User: The target is an iron chaperone from Bacillota, and the site mixes aromatic rings with charged side chains. How can a nanobody cover the rings while satisfying the charges?

Target: MMETLEEYVAIIPDAQQRTKFLMLCQWVSETFPELQLRFGWRQPMFTHHGTFILGLKQTKKYITVSPEVAAMKQFTARLDAIGYAHTDNTFRIGWQEIVDYELLQAIIQFNMEDKANCTTFWRAKPSKT

Starting nanobody: QVQLVETGGGLVQAGGSLRLSCAASGRTDDIDAYAWFRQAPGTEREFVALIDDNGSTEYADSVKGRFVISRDNDKNMAYLQMNSLKSEDTAIYYCGATEDFSPENYDEPSLYEYWGQGTQVTVSS

Structure prediction before any mutation:
Amino acid sequence: MMETLEEYVAIIPDAQQRTKFLMLCQWVSETFPELQLRFGWRQPMFTHHGTFILGLKQTKKYITVSPEVAAMKQFTARLDAIGYAHTDNTFRIGWQEIVDYELLQAIIQFNMEDKANCTTFWRAKPSKT
Amino acid sequence: QVQLVETGGGLVQAGGSLRLSCAASGRTDDIDAYAWFRQAPGTEREFVALIDDNGSTEYADSVKGRFVISRDNDKNMAYLQMNSLKSEDTAIYYCGATEDFSPENYDEPSLYEYWGQGTQVTVSS
């Protein structure tokens, strides 16, 4: 069963948080009209020709942004500079934190360029064993 | 700090069922996902199933349709219902948990920060 963005944001109990999340998703779509929104893992995911570019997930405390590990490595210094909490895999934008749209644009452009020849949903993984 | 304890393993005939439980204690509010892995002798630890904090699930192809993962966040529990068991399901089953879930690498053991001691499942033919 495919979820819609309207259904997804409705699960966010706070009205201002719903608006913030919706506006962020709309900004991605308007700024990068070549991306296709789909729902995987019960969250919005933006894809380009079948490959993953960016995931957004609401939580009680923050928005989790999933740009793939390769993008996390590329942008660690900028994430530190703006002060977004992050791990090796994702970063967080607190509900009260300002969204850095220039950073988001750079991350999305990096993934689109770096994955221009990618034919799988995720970047290729190293061989196990 | 999070501690995980598995229960529910045992000996079962092929075609039978078992239910594994994973009890989490400690700082459990930040757990993004629980997963089950298994390890047979002479093999690497293998992904079985996961469930994230939104209730999204993923299964290894070898168990899809036979195993069901669930969680009860009020009780800090994760469960693995194993049906239609086969001899190749024989393994030590480990519960793992992470505060840093990523859909990209959900099946890698390195994603999971916390592990239980394991519980043996033996399926006799």
């Amino acid at each position: 069963m495919m979820e819609t963005l309207e259904e997804y944001v409705a699960i966010i109990p706070d009205a201002q948080q719903r608006t913030k999340f919706l506006m962020l998703c709309q900004w991605v779509s308007e700024t990068f009209p070549e991306l296709q929104l789909r729902f995987g893992w019960r969250q919005p995911m933006f894809t380009h020709h079948g490959t993953f570019i960016l995931g957004l997930k609401q939580t009680k405390k923050y928005i989790t942004v999933s740009p793939e590990v390769a993008a996390m490595k590329q942008f660690t210094a900028r994430l530190d500079a703006i002060g977004y909490a992050h791990t090796d895999n994702t970063f967080r934008i607190g509900w009260q934190e300002i969204v850095d749209y220039e950073l988001l644009q750079a991350i999305i452009q990096f993934n689109m360029e770096d994955k221009a020849n990618c034919t799988t949903f995720w970047r290729a993984k190293p061989s196990k064993t | 700090q999070v501690q995980l304890v598995e229960t529910g393993g045992g000996l079962v005939q092929a075609g039978g069922s078992l239910r594994l439980s994973c009890a989490a204690s400690g700082r459990t509010d930040d757990i993004d996902a629980y997963a089950w892995f298994r390890q047979a002798p002479g093999t690497e630890r293998e992904f079985v199933a996961l469930i994230d904090d939104n209730g999204s699930t993923e299964y290894a192809d070898s168990v899809k349709g036979r195993f069901v993962i669930s969680r009860d966040n009020d009780k800090n529990m994760a469960y693995l219902q194993m049906n239609s068991l086969k001899s190749e399901d024989t393994a030590i089953y480990y519960c793992g948990a992470t505060e840093d879930f990523s859909p990209e690498n959900y099946d890698e053991p390195s994603l999971y920060e916390y592990w239980g001691q394991g519980t043996q499942v033996t399926v006799s033919s």

Expert: It has to balance nonpolar packing against the cost of taking polar groups out of water. All structures and outcomes here come from computation, not experiment. Numbering is sequential along each chain, with no antibody scheme.

User: Does the binder hold more tightly with glutamate in place of Leu50, leucine in place of Asp53, asparagine in place of Ser56 and tyrosine in place of Phe101?

Expert: No; predicted binding is far weaker than at the start. Originally, Asp53 forms a salt bridge with target Lys57, and the other three lie against target Trp41. The candidate cannot be placed reliably, so no single mutation takes the blame.

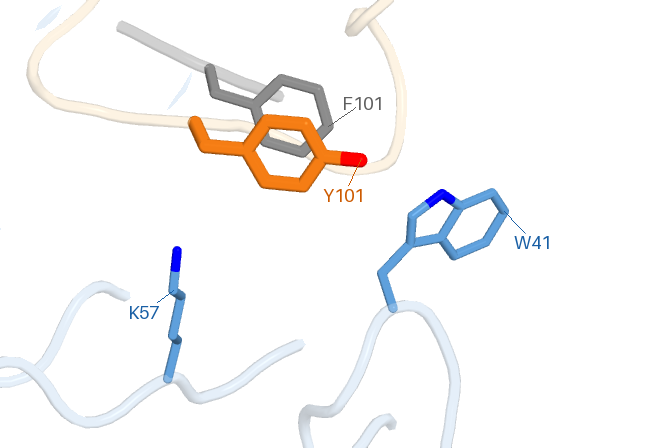
Tyrosine in place of Phe101 near target Trp41 and Lys57, with the old side chain gray, the new orange and the target blue. Only one of the repeated predictions is pictured each time, with dashes for its possible hydrogen bonds; some don't hold up in repeat predictions, and the text doesn't count them.

User: How does binding shift with alanine in place of Pro103?

Expert: It hardly shifts in the prediction. This CDR3 residue still meets target Trp41 and Trp122, and its lost contact with target Met45 seems dispensable. Proline stays.

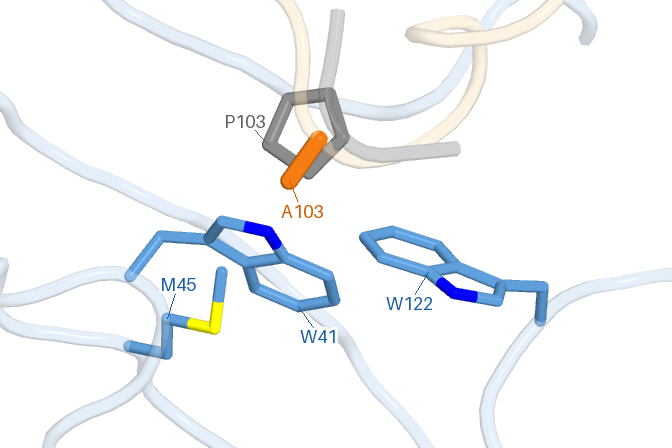
Alanine in place of Pro103, with target Trp41, Met45 and Trp122.

User: Is methionine in place of Leu111 a gain or a loss?

Expert: Neither, as modelled. Methionine rests against target Asn89, which leucine only grazes, but it is not kept.

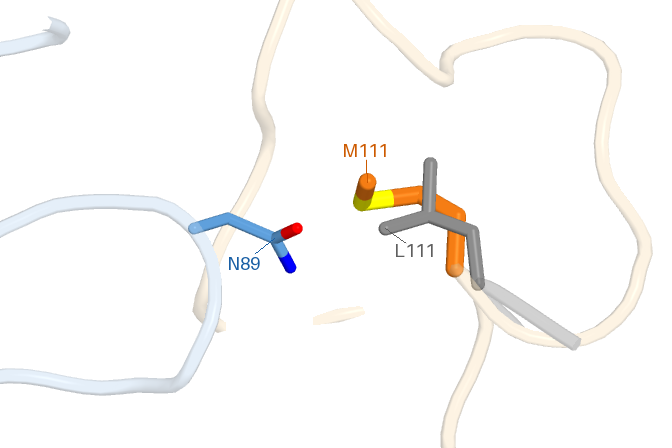
Methionine in place of Leu111, with target Asn89.

User: Would glutamate in place of Asp52 and arginine in place of Phe101 destabilise the complex?

Expert: Yes, it is predicted to be less stable. Arginine still lies against target Trp41, but binder Leu50 and Glu58 leave that ring, and binder Asp53 loses its bridge to target Lys57. Together the mutations may displace CDR2.

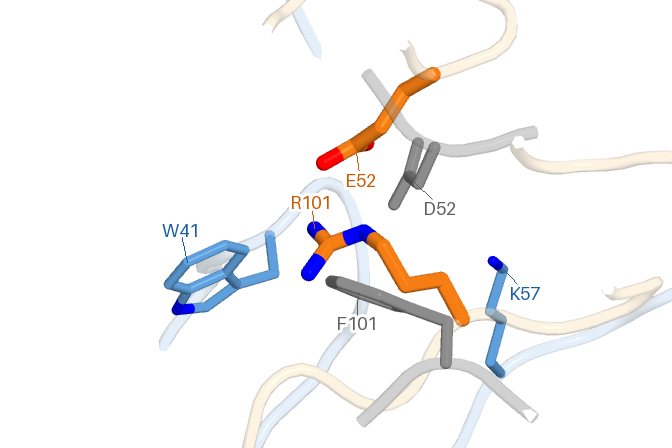
Arginine in place of Phe101 and glutamate in place of Asp52, with target Trp41 and Lys57.

User: With aspartate in place of Ser56, does the binder lose grip?

Expert: No, its computed grip stays about the same. Serine's packing and hydrogen bond at target Trp41 give way to a salt bridge with target Arg42, apparently an even trade. The start remains the running best.

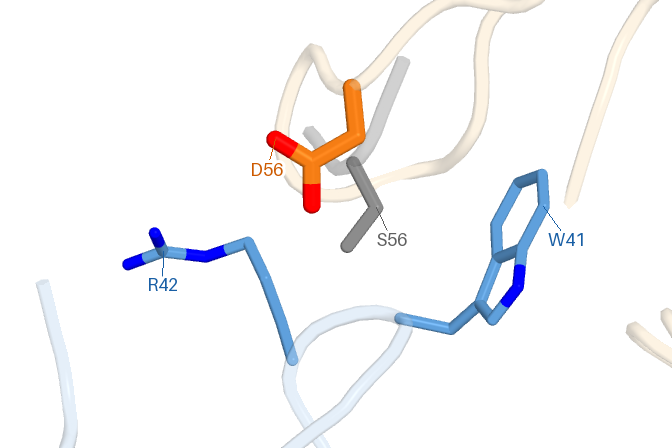
Aspartate in place of Ser56, with target Trp41 and Arg42.

User: How do you judge arginine in place of both Gly55 and Ser102, phenylalanine in place of Pro103 and glycine in place of Tyr106?

Expert: Seemingly a large loss in predicted binding. Ser102 and Pro103 normally sit against target Asn89 and Trp41 respectively, so crowding is possible, but this candidate has no dependable structure to show it.

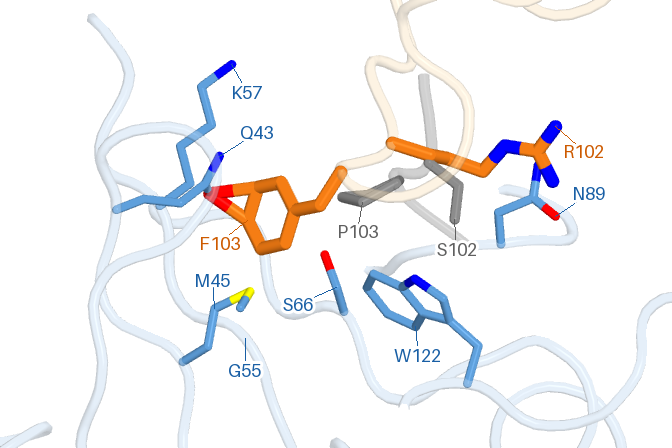
Phenylalanine in place of Pro103 and arginine in place of Ser102, near target Met45, Asn89 and Trp122.

User: Is binding tighter with phenylalanine in place of Gly55 and tyrosine in place of Ser56?

Expert: Yes, it is modelled as tighter, and this becomes the running best. Tyrosine gives up serine's hydrogen bond to the target backbone but spans target Trp41 and Arg42, a plausible fit for a broad ring. Phenylalanine, like glycine, only brushes Arg42. The pair gains even though binder Leu50 and Glu58 leave Trp41.

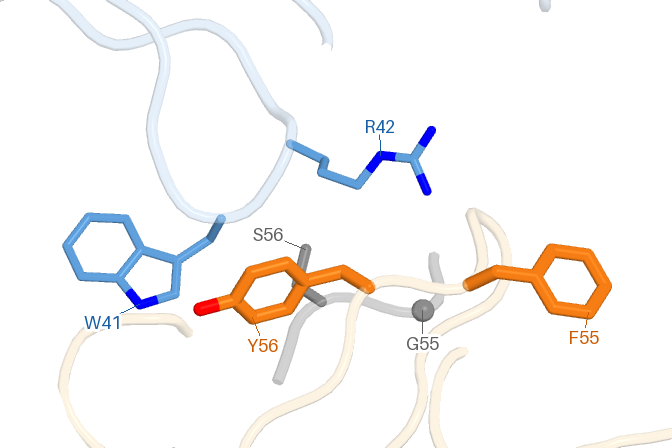
Tyrosine in place of Ser56 and phenylalanine in place of Gly55, with target Trp41 and Arg42.

User: How does binding shift with tryptophan in place of Asp52, glutamate in place of Tyr56, threonine in place of Phe101 and phenylalanine in place of Tyr106?

Expert: Predicted binding shifts downward. The new tryptophan reaches target Trp41, but binder positions 56 and 101 let go of it. The salt bridges from binder positions 52 and 53 to target Lys57 also vanish, and either loss could matter.

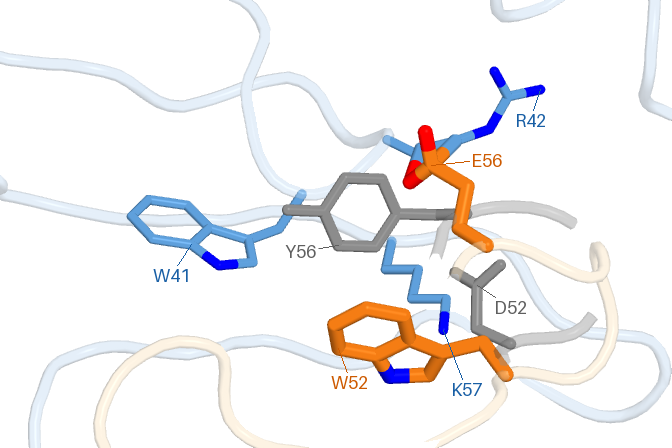
Glutamate in place of Tyr56 and tryptophan in place of Asp52, with target Trp41, Arg42 and Lys57.

User: Would tyrosine in place of Ser102 be a gain or a loss?

Expert: A large predicted loss. Serine just skims target Asn89 and Thr90, whereas tyrosine presses on target Ser66 and Thr90, and binder Phe101 comes off target Trp41. The ring is probably too bulky for the loop to settle.

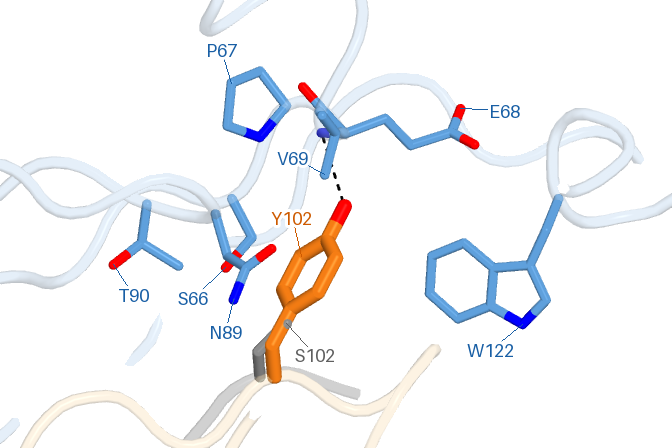
Tyrosine in place of Ser102, near target Ser66, Asn89 and Thr90.

User: Would you expect isoleucine in place of Pro103 to destabilise the complex?

Expert: No, expected stability is about the same. Both nonpolar side chains touch target Trp41 and Trp122, while contacts elsewhere come and go. Proline is retained.

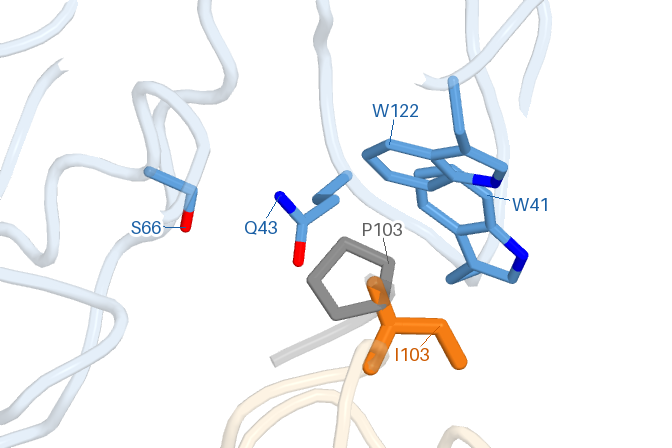
Isoleucine in place of Pro103, near target Trp41, Gln43 and Trp122.

User: Does threonine in place of Asp100 loosen the grip?

Expert: No, the modelled grip tightens, making this the running best. Aspartate's hydrogen bond to target Tyr62 and salt bridge to target Arg92 become packing against both. Binder Ser102 and Glu104 gain hydrogen bonds to target Ser66 and Asn89, so a small neutral residue may seat CDR3 better.

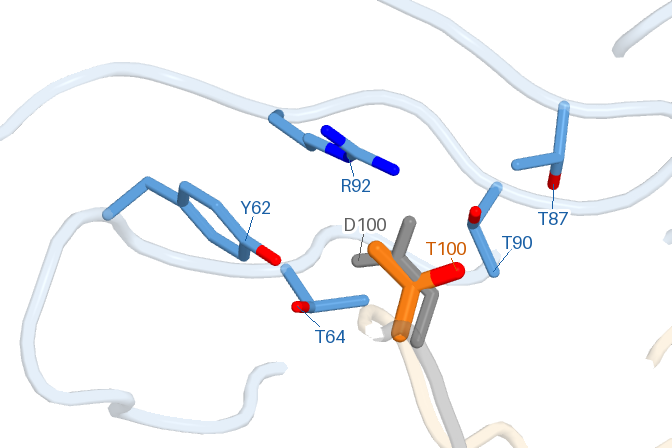
Threonine in place of Asp100, near target Tyr62, Thr87 and Arg92.

User: In your view, is serine in place of Tyr56 a gain or a loss?

Expert: Seemingly a loss, by the prediction. Serine still touches target Trp41 and Arg42 but presumably covers less of them. This reversal suggests that tyrosine itself helps here, and it stays.

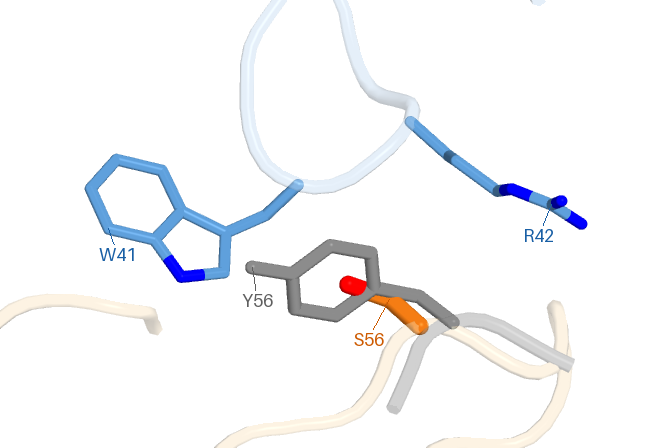
Serine in place of Tyr56, with target Trp41 and Arg42.

User: Does the candidate with glutamate in place of Asp53 bind more tightly than the running best?

Expert: No, computed binding is essentially unchanged. The longer acid exchanges the bridge to target Lys57 for contact with target Thr59 and a hydrogen bond to the backbone of target Lys60. It is not carried forward.

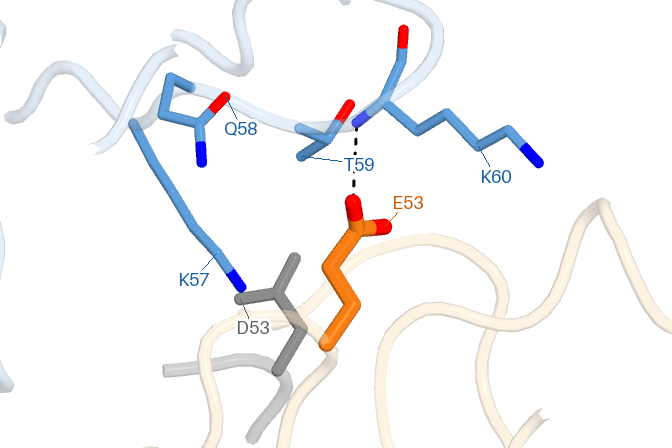
Glutamate in place of Asp53, near target Lys57, Thr59 and Lys60.

User: Which way does binding move, if at all, with serine in place of Tyr56 plus isoleucine in place of Pro103?

Expert: Downward, as modelled. Isoleucine adds target Phe52 to proline's contacts, and serine bonds to the backbone of target Trp41, but these apparently cannot make up for the missing tyrosine.

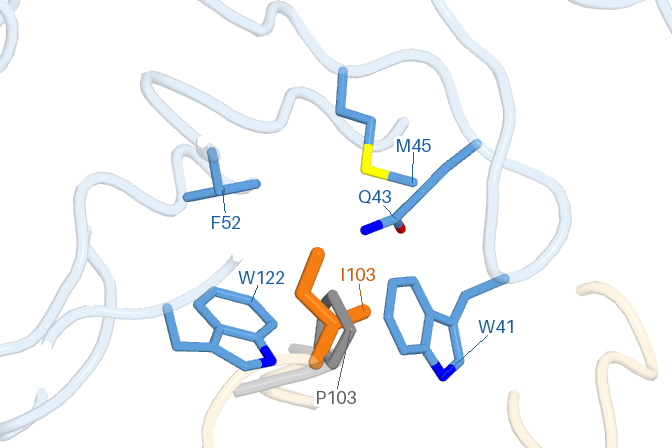
Isoleucine in place of Pro103, near target Trp41, Phe52 and Trp122.

User: Is isoleucine in place of Thr100 a gain or a loss?

Expert: A large computed loss. Isoleucine leaves target Tyr62 for target Thr64, Thr87 and Thr90, and binder Glu113 loses its bridge to target Arg92. A larger side chain without a hydroxyl may suit this polar patch poorly.

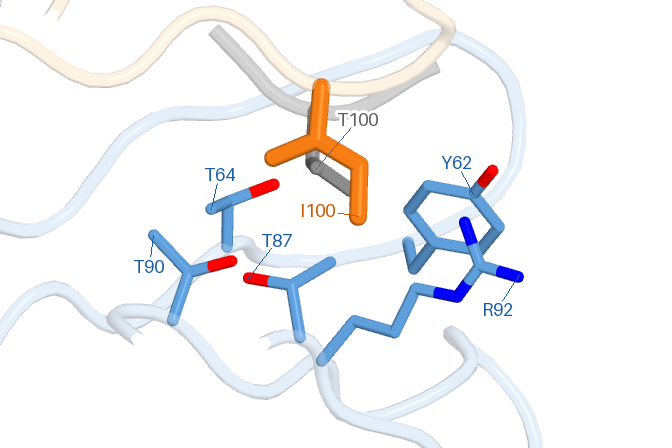
Isoleucine in place of Thr100, near target Tyr62, Thr64 and Arg92.

User: Would arginine in place of both Asp53 and Ser102, tryptophan in place of Tyr56 and isoleucine in place of Glu104 destabilise the complex?

Expert: Yes, severely, in the prediction. No trustworthy arrangement emerges, so the cause is uncertain. The mutations put a positive charge where Asp53 pairs with target Lys57, and remove side chains that bond to target Ser66 and Val69.

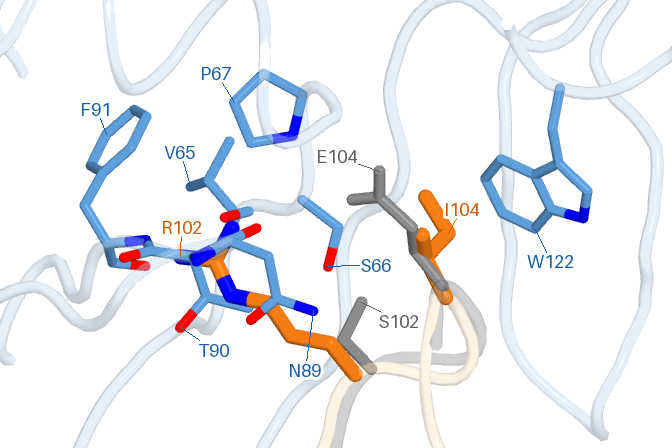
Isoleucine in place of Glu104 and arginine in place of Ser102, overlaid on the earlier pose near target Ser66, Asn89 and Trp122.

User: Does the binder lose grip with serine in place of both Asp53 and Tyr56, leucine in place of Glu99 and isoleucine in place of Pro103?

Expert: No, its predicted grip tightens, and all four are kept. Isoleucine retains target Trp41 and Trp122 and adds target Gln43 and Phe52. Binder positions 53 and 99 give up bridges to target Lys57 and Arg92, while binder Asn54 gains target Lys57 and Gln58. Since the mutations at 56 and 103 lose ground as a pair, those at 53 or 99, or both, seem to tip the balance.

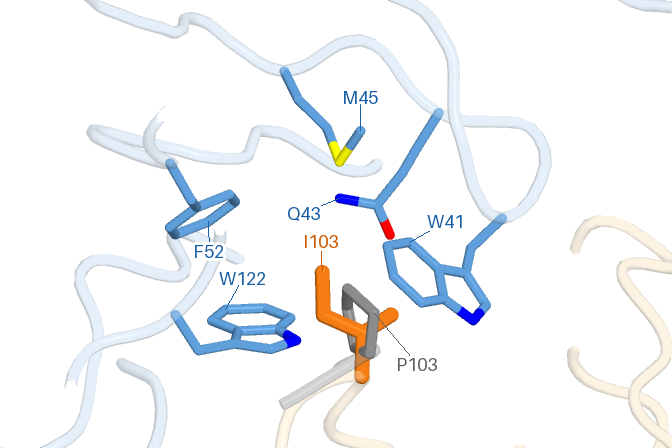
Isoleucine in place of Pro103, near target Trp41, Gln43, Phe52 and Trp122.

User: Which design is best overall?

Expert: That candidate, whose confidently modelled complex is predicted to be far stronger than the start's. It carries Ser53, Phe55, Leu99, Thr100 and Ile103, with Ser56 restored.

Final nanobody: QVQLVETGGGLVQAGGSLRLSCAASGRTDDIDAYAWFRQAPGTEREFVALIDSNFSTEYADSVKGRFVISRDNDKNMAYLQMNSLKSEDTAIYYCGATLTFSIENYDEPSLYEYWGQGTQVTVSS

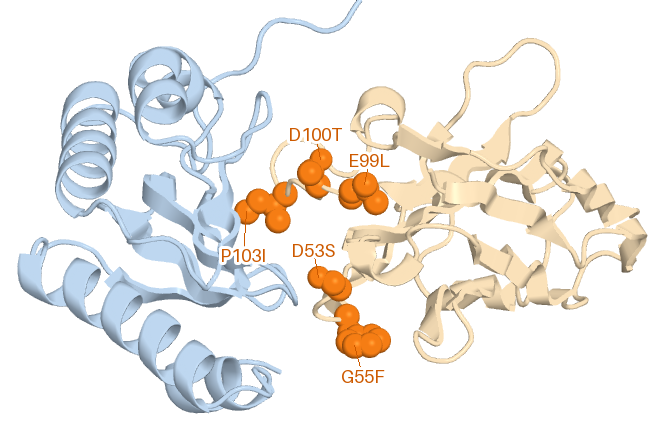
The whole complex, with the target pale blue, the binder pale orange and side chains that differ from the start as orange spheres.

User: What does this target want from a binder?

Expert: The predictions favor nonpolar packing on target Trp41 and Trp122 from binder position 103, where alanine, proline and isoleucine all serve. Binder Ser56 and Glu58 hydrogen-bond to Trp41, though tyrosine beats serine at 56 in the direct comparison. Binder Glu104 holds target Val69 and Asn89, and binder aspartates 29, 30, 32 and 52 pair with the target's lysines.

They also favor small polar residues in CDR3: threonine at 100 and serine at 102. Salt bridges from binder positions 53, 99 and 100 appear expendable. Avoid bulk at 102, isoleucine at 100, and combinations that strip contacts from target Trp41 and Lys57 together.